The target, a stress-response A/B barrel domain-containing protein from a Nitrospirota bacterium: MIRHIVLFKLKPNITKQEVEGLTKGLNGLKESIKQVRALTVEMDVGGTPSSCDLALDALFDNMADVKTYSESPAHIEIVKMVERLCESRMKIDYQIKDASL

The starting antibody Fv, with each chain numbered sequentially: VH: DVQLQESGPSLVKPSQTLSLTCSVTGDSVSTRSWSWIRKFPGNRLEYMGYVDYDGYTVYNPSLKSRISITRDTSKNQYYLDLNSVTTEDTATYYCANNALDYWGQGTLVTVSA VL: DIVLTQSPATLSVTPGNSVSLSCRASQSVDDKLHWYQQKSHESPRLLIKFVSSLESGIPSRFSGSGSGTDFTLSINSVETEDFGMYFCQQSSGMLDTFGGGTKLEIK

The site centered on a helical stretch of the target from S70 to L85, where charged E77, K80, E83 and R84 mingled with hydrophobic I76, V79 and M81. Beside it lay strand residues E87, R89 and K91, with K11 and E18 at the edge. Every structure and binding effect described here was predicted by computation, not measured.

The first variant, heavy-chain D54→E + N98→L, was predicted to bind about as well as the start. In CDR-H2, E54 preserved the salt bridge to the target's K91. In CDR-H3, L98 packed against the target's V79, K80 and E83, where asparagine had only grazed the last two. The extra packing brought no net gain, and the starting design stayed.

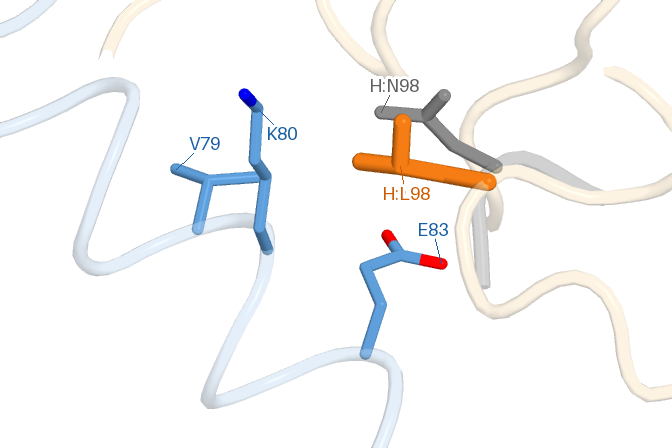
Heavy-chain N98→L beside V79, K80 and E83, with the old side chain gray, the new one orange and target residues blue. Here and below, any dashes link polar atoms that lie close in one sampled model; the description keeps to bonds found in a majority of the models.

Heavy-chain D54→E + Y56→F + N98→L was predicted to bind more tightly. E54 again paired with the target's K91, and L98 lay against K80 and E83. Y56 had packed on the target's K67, whereas F56 just brushed E71. Only this swap distinguished the two variants, so losing the hydroxyl apparently helped in this setting, though the sparser contact did not explain why. This became the best design so far.

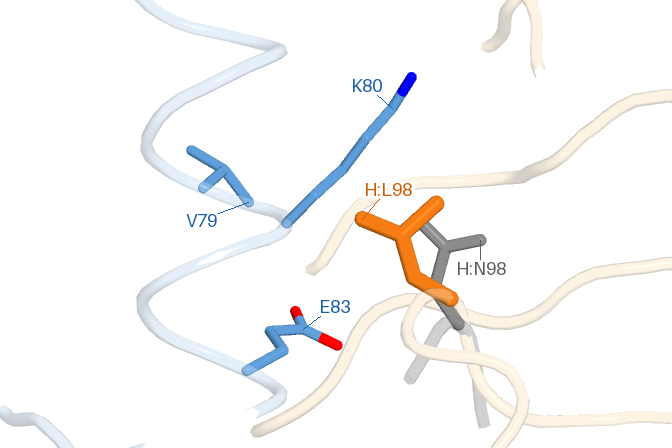
Heavy-chain N98→L with the target's V79, K80 and E83.

Heavy-chain S33→R + F56→W with light-chain L95→A was predicted to bind far more weakly. No reliable pose emerged. S33 had hydrogen-bonded to the target's E83 through both backbone and side chain, a close fit that arginine may have crowded despite its complementary charge. The other swaps, at lightly touching positions, could also have contributed.

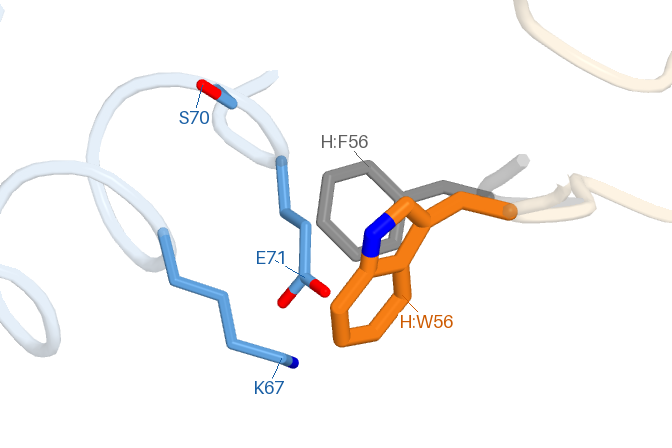
Heavy-chain F56→W overlaid on the earlier pose, near the target's K67, S70 and E71.

Heavy-chain S33→K + L100→Q with light-chain H34→W was also computed to be strongly unfavorable, and could not be placed with confidence. Again a long side chain replaced the serine that held the target's E83. Light-chain H34 had packed on the target's R84, with heavy-chain L100 just reaching it, so tryptophan may have overfilled that space.

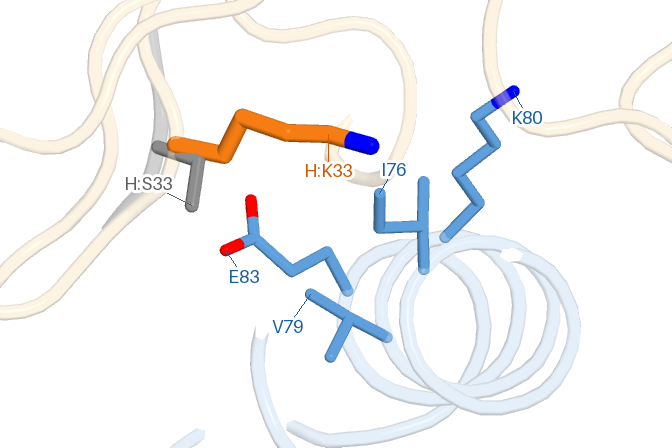
Heavy-chain S33→K overlaid on the earlier pose, near the target's I76, V79, K80 and E83.

Heavy-chain F56→Y with light-chain D96→E was predicted to bind worse. The restored tyrosine grazed the target's K67 instead of E71. E96 kept the salt bridge to the target's K80 and added packing, while light-chain H34 gained a hydrogen bond to R84. These gains did not explain the decline, which nevertheless fitted the earlier preference for phenylalanine.

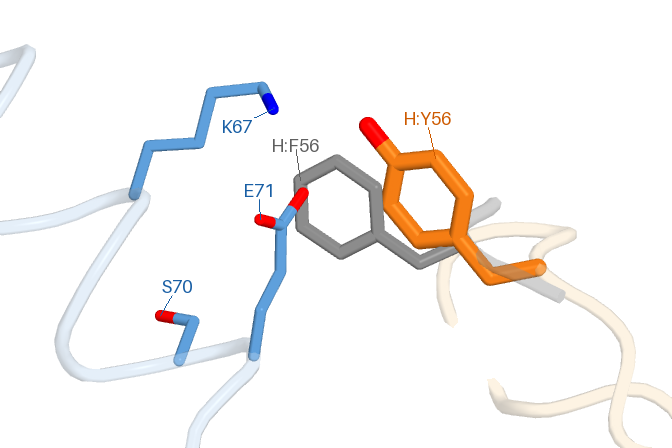
Heavy-chain F56→Y with the target's K67, S70 and E71.

Heavy-chain A99→L with light-chain S53→L was expected to hurt binding. L99 spread across the target's K80, E83 and R84 but lost alanine's backbone hydrogen bond to R84. L53 could not replace serine's hydrogen bond to the target's E18. Light-chain K49 also lost E18, and light-chain F50 left M81. Heavy-chain R32 gained bonds to the target's E83 and C86, but approached the like-charged R89.

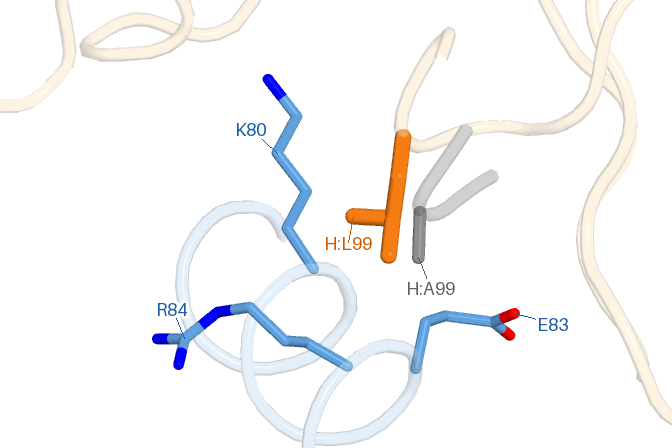
Heavy-chain A99→L with the target's K80, E83 and R84.

Heavy-chain Y50→Q + A99→F was predicted to bind much worse, leaving no dependable pose. Y50 had only skimmed the target's I76, whereas A99 had sat directly against R84. A rigid ring may not have fitted in alanine's place, although removing tyrosine could also have unsettled the binder.

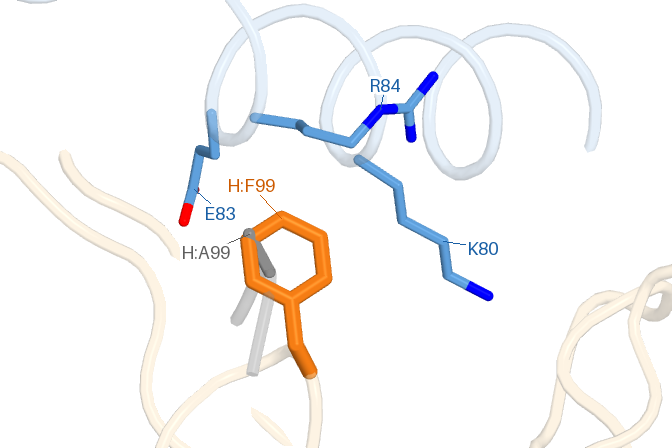
Heavy-chain A99→F with the target's K80, E83 and R84.

Light-chain K32→F + S56→L left predicted binding essentially unchanged. F32 kept lysine's packing on the target's E77 and reached M81, a natural partner for a ring, but heavy-chain Y53 lost contact with V79. Leucine, like serine, scarcely met the target's N13. Neither swap was kept.

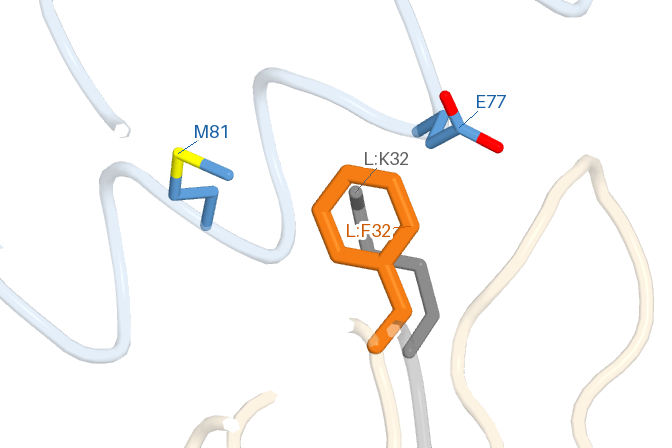
Light-chain K32→F with the target's E77 and M81.

Heavy-chain Y50→R + D101→G was computed to be highly unfavorable. The binder adopted a different pose, with R50 near the target's K67, positive against positive, rather than beside I76. Glycine gave up D101's salt bridge to the target's K11. Both changes plausibly worsened the charge match.

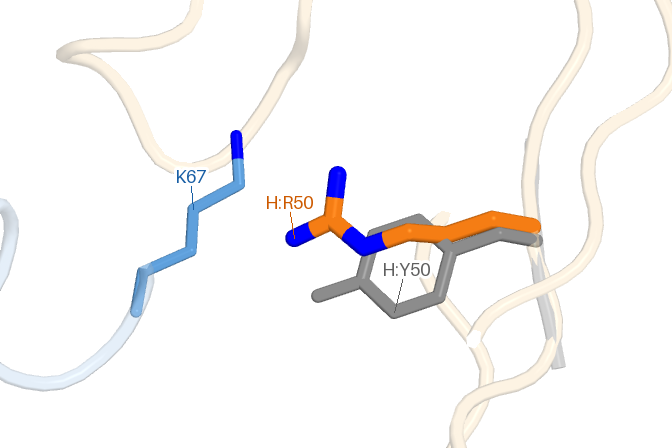
Heavy-chain Y50→R near the target's K67, with the old binder overlaid on the new pose.

For heavy-chain Y50→R + L98→I + L100→R, the prediction was far weaker binding. The pose was too uncertain to supply contacts. L100 had bordered the target's R84, so arginine there risked repulsion, and the branching of isoleucine may have disturbed L98's fit against K80 and E83. R50 could again have played a part.

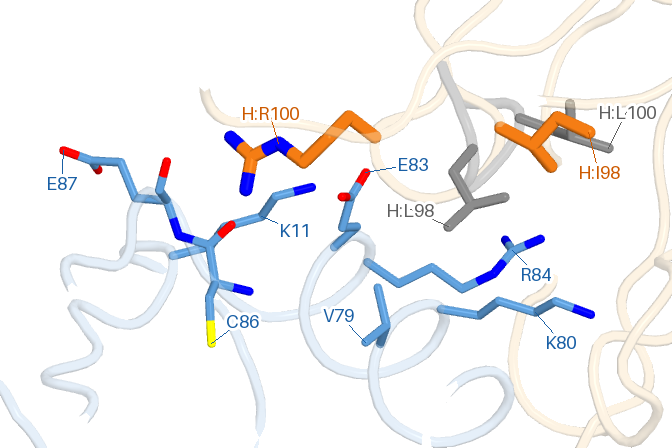
Heavy-chain L98→I + L100→R overlaid on the earlier pose, near the target's K11, V79, K80, E83 and R84.

Heavy-chain A99→Q with light-chain G93→Y + L95→D was expected to hurt greatly, and gave no credible pose. G93 had hydrogen-bonded through its backbone to the target's E77 and K80, and A99 to R84. Such close approaches probably left little room for large side chains. L95 had made only glancing contact with the target's K80.

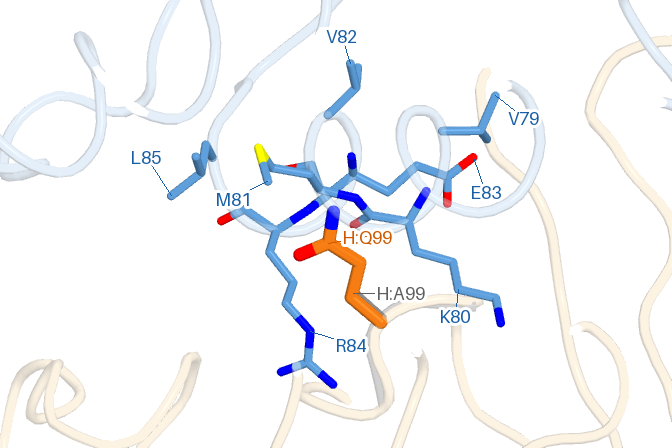
Heavy-chain A99→Q overlaid on the earlier pose, beside the target's V79 through L85.

Heavy-chain R32→S + D101→L with light-chain G93→S was predicted to bind more weakly. The pose shifted, and neither new heavy-chain residue held a steady contact, forfeiting the salt bridge to the target's K11 and light touches around E87. S93 kept the backbone bond to the target's K80 but not to E77, from which light-chain K32 also withdrew.

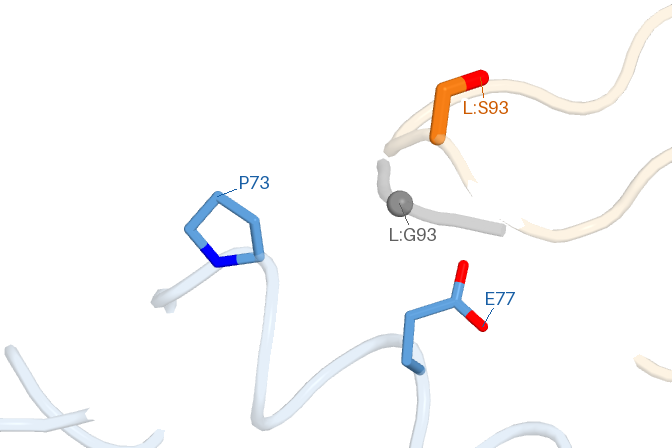
Light-chain G93→S with the target's P73 and E77.

Heavy-chain Y53→F + A99→V with light-chain K32→E was predicted to bind far worse. F53 packed on the target's V79 and R89 just as tyrosine had. V99 still touched the target's R84 but lost the backbone bond, and E32 placed a negative charge beside E77, both plausible causes. Light-chain contacts with the target's E18 and M81 were lost too, despite heavy-chain gains at S70, R89 and K91.

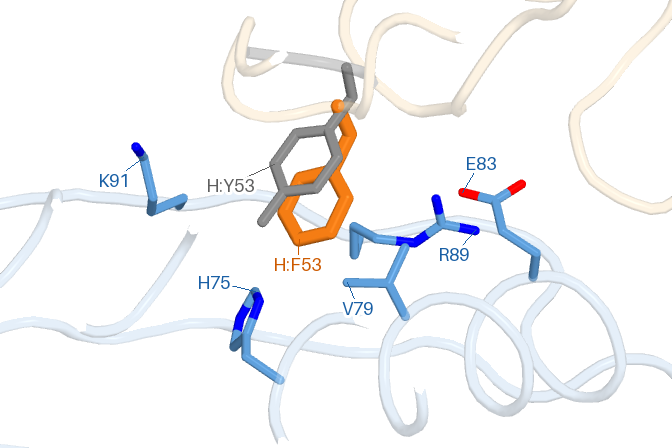
Heavy-chain Y53→F with the target's H75, V79, E83, R89 and K91.

Light-chain S56→G + L95→N made little difference to predicted binding. Faint contacts with the target's N13 and K80, respectively, disappeared, suggesting that they had contributed little. The best design so far stood.

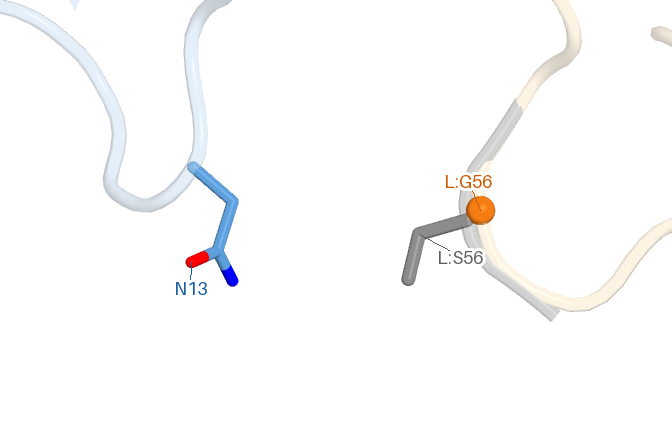
Light-chain S56→G near the target's N13.

Heavy-chain R32→K with light-chain S92→K + L95→Q was predicted to bind better. In CDR-L3, K92 turned serine's hydrogen bond with the target's E77 into a salt bridge with packing, although light-chain D30 now lay near that same acid. Heavy-chain K32 hydrogen-bonded to the backbone of the target's E87, which arginine had lately only grazed. Q95 remained marginal at K80. Either lysine could have supplied the gain, and all three swaps were carried forward.

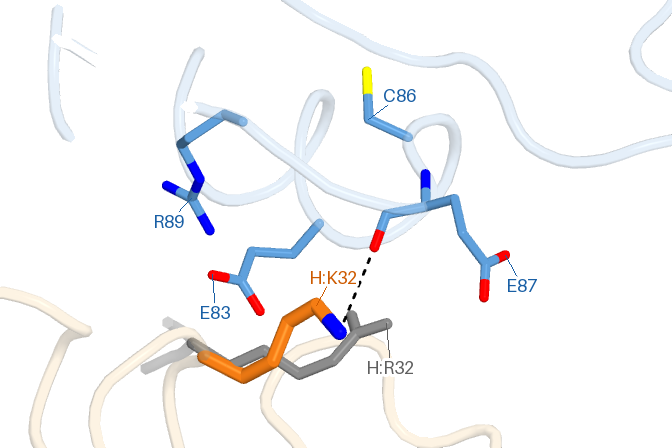
Heavy-chain R32→K with the target's E83, C86, E87 and R89.

Heavy-chain L100→T with light-chain F50→L + D96→Q was predicted to bind much more weakly, with no trustworthy pose. Glutamine removed the charge that had paired with the target's K80. The other swaps shrank side chains around the target's R84, including the ring that had also covered M81 and L85. Their separate costs could not be distinguished.

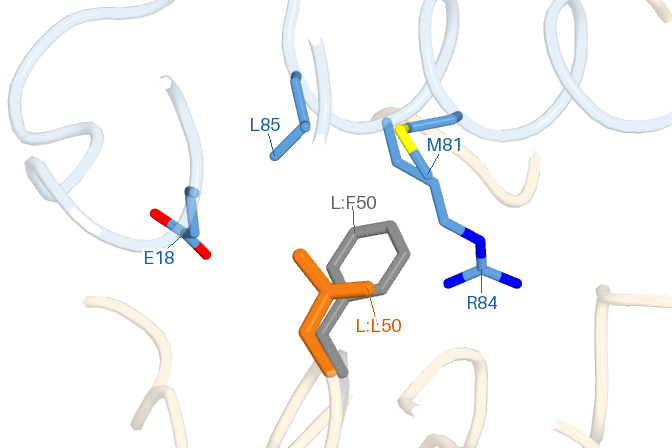
Light-chain F50→L overlaid on the earlier pose, near the target's E18, M81, R84 and L85.

Heavy-chain V29→I + D52→S was computed to be favorable. Neither position touched the target steadily, before or after. However, heavy-chain T31 gained a backbone hydrogen bond to the target's R89, and heavy-chain F56 settled against S70. The swaps may have acted indirectly by adjusting CDR-H1 and CDR-H2, and both joined the best design so far.

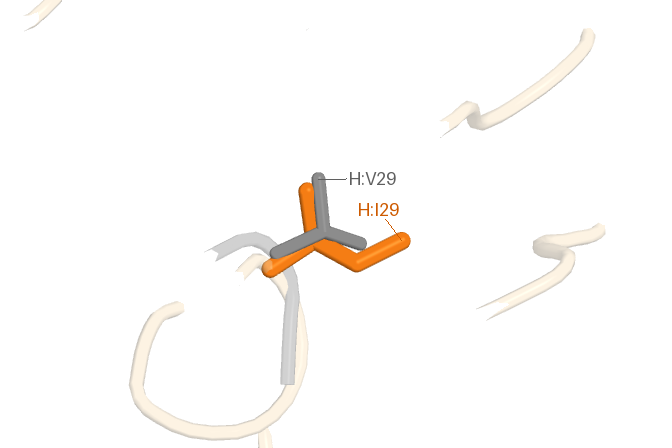
Heavy-chain V29→I, with no target residue close enough to draw.

Heavy-chain Y50→L with light-chain F50→V + S91→F was predicted to bind about equally well. L50 skimmed the target's I76 as tyrosine had, while V50 surrendered most of the packing on M81, R84 and L85. Heavy-chain A99 and D101 lost their bonds to the target's R84 and K11. Apparently in compensation, F91 packed on the target's K80, heavy-chain L98 reached V79, and light-chain G93 bonded to E77. The swaps were not kept.

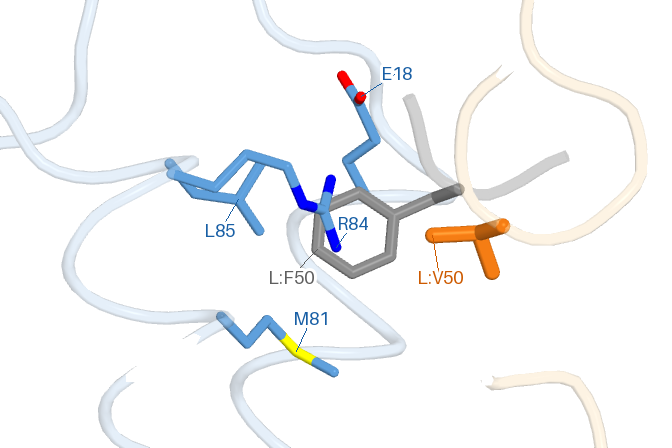
Light-chain F50→V with the target's E18, M81, R84 and L85.

The best design overall carried heavy-chain V29→I + R32→K + D52→S + D54→E + Y56→F + N98→L and light-chain S92→K + L95→Q. It had a confidently modelled interface and was predicted to bind far more tightly than the start.

The final sequence: VH: DVQLQESGPSLVKPSQTLSLTCSVTGDSISTKSWSWIRKFPGNRLEYMGYVSYEGFTVYNPSLKSRISITRDTSKNQYYLDLNSVTTEDTATYYCANLALDYWGQGTLVTVSA VL: DIVLTQSPATLSVTPGNSVSLSCRASQSVDDKLHWYQQKSHESPRLLIKFVSSLESGIPSRFSGSGSGTDFTLSINSVETEDFGMYFCQQSKGMQDTFGGGTKLEIK

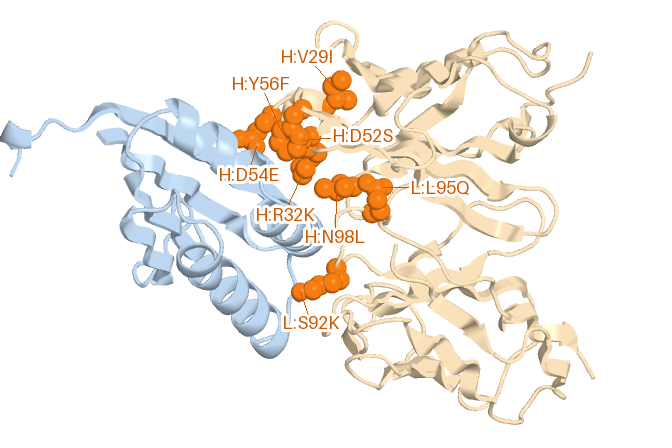
The final complex, with the target pale blue, the binder pale orange and side chains changed from the start as orange spheres.

For this target, the predictions favored matching the helix's alternating charges: light-chain K92 for E77, light-chain D96 for K80, and small, polar heavy-chain S33 for E83. The target's R84 was enclosed by heavy-chain A99 and light-chain H34, with hydrogen bonds from light-chain Y36 and Q89. At the edges, heavy-chain acids at 54 and 101 met the target's K91 and K11, heavy-chain T31 and K32 held R89 and E87, and light-chain K49 and S53 met E18.

The favored packing came from heavy-chain Y53 on the target's V79 and R89, F56 on S70, E71 and I76, and L98 on K80 and E83. Light-chain M94 covered P73 and I76, and F50 covered M81 and L85, although that ring and the K11 salt bridge could be traded for other contacts.

The predictions argued against enlarging heavy-chain S33 or A99 or light-chain G93, and against arginine at heavy-chain 50 or an acid at light-chain 32. Each was tested only alongside other swaps, so these cautions remained inferences. Overall, the predictions favored small residues where the loops approached the helix most closely, and complementary charges where side chains had room to reach.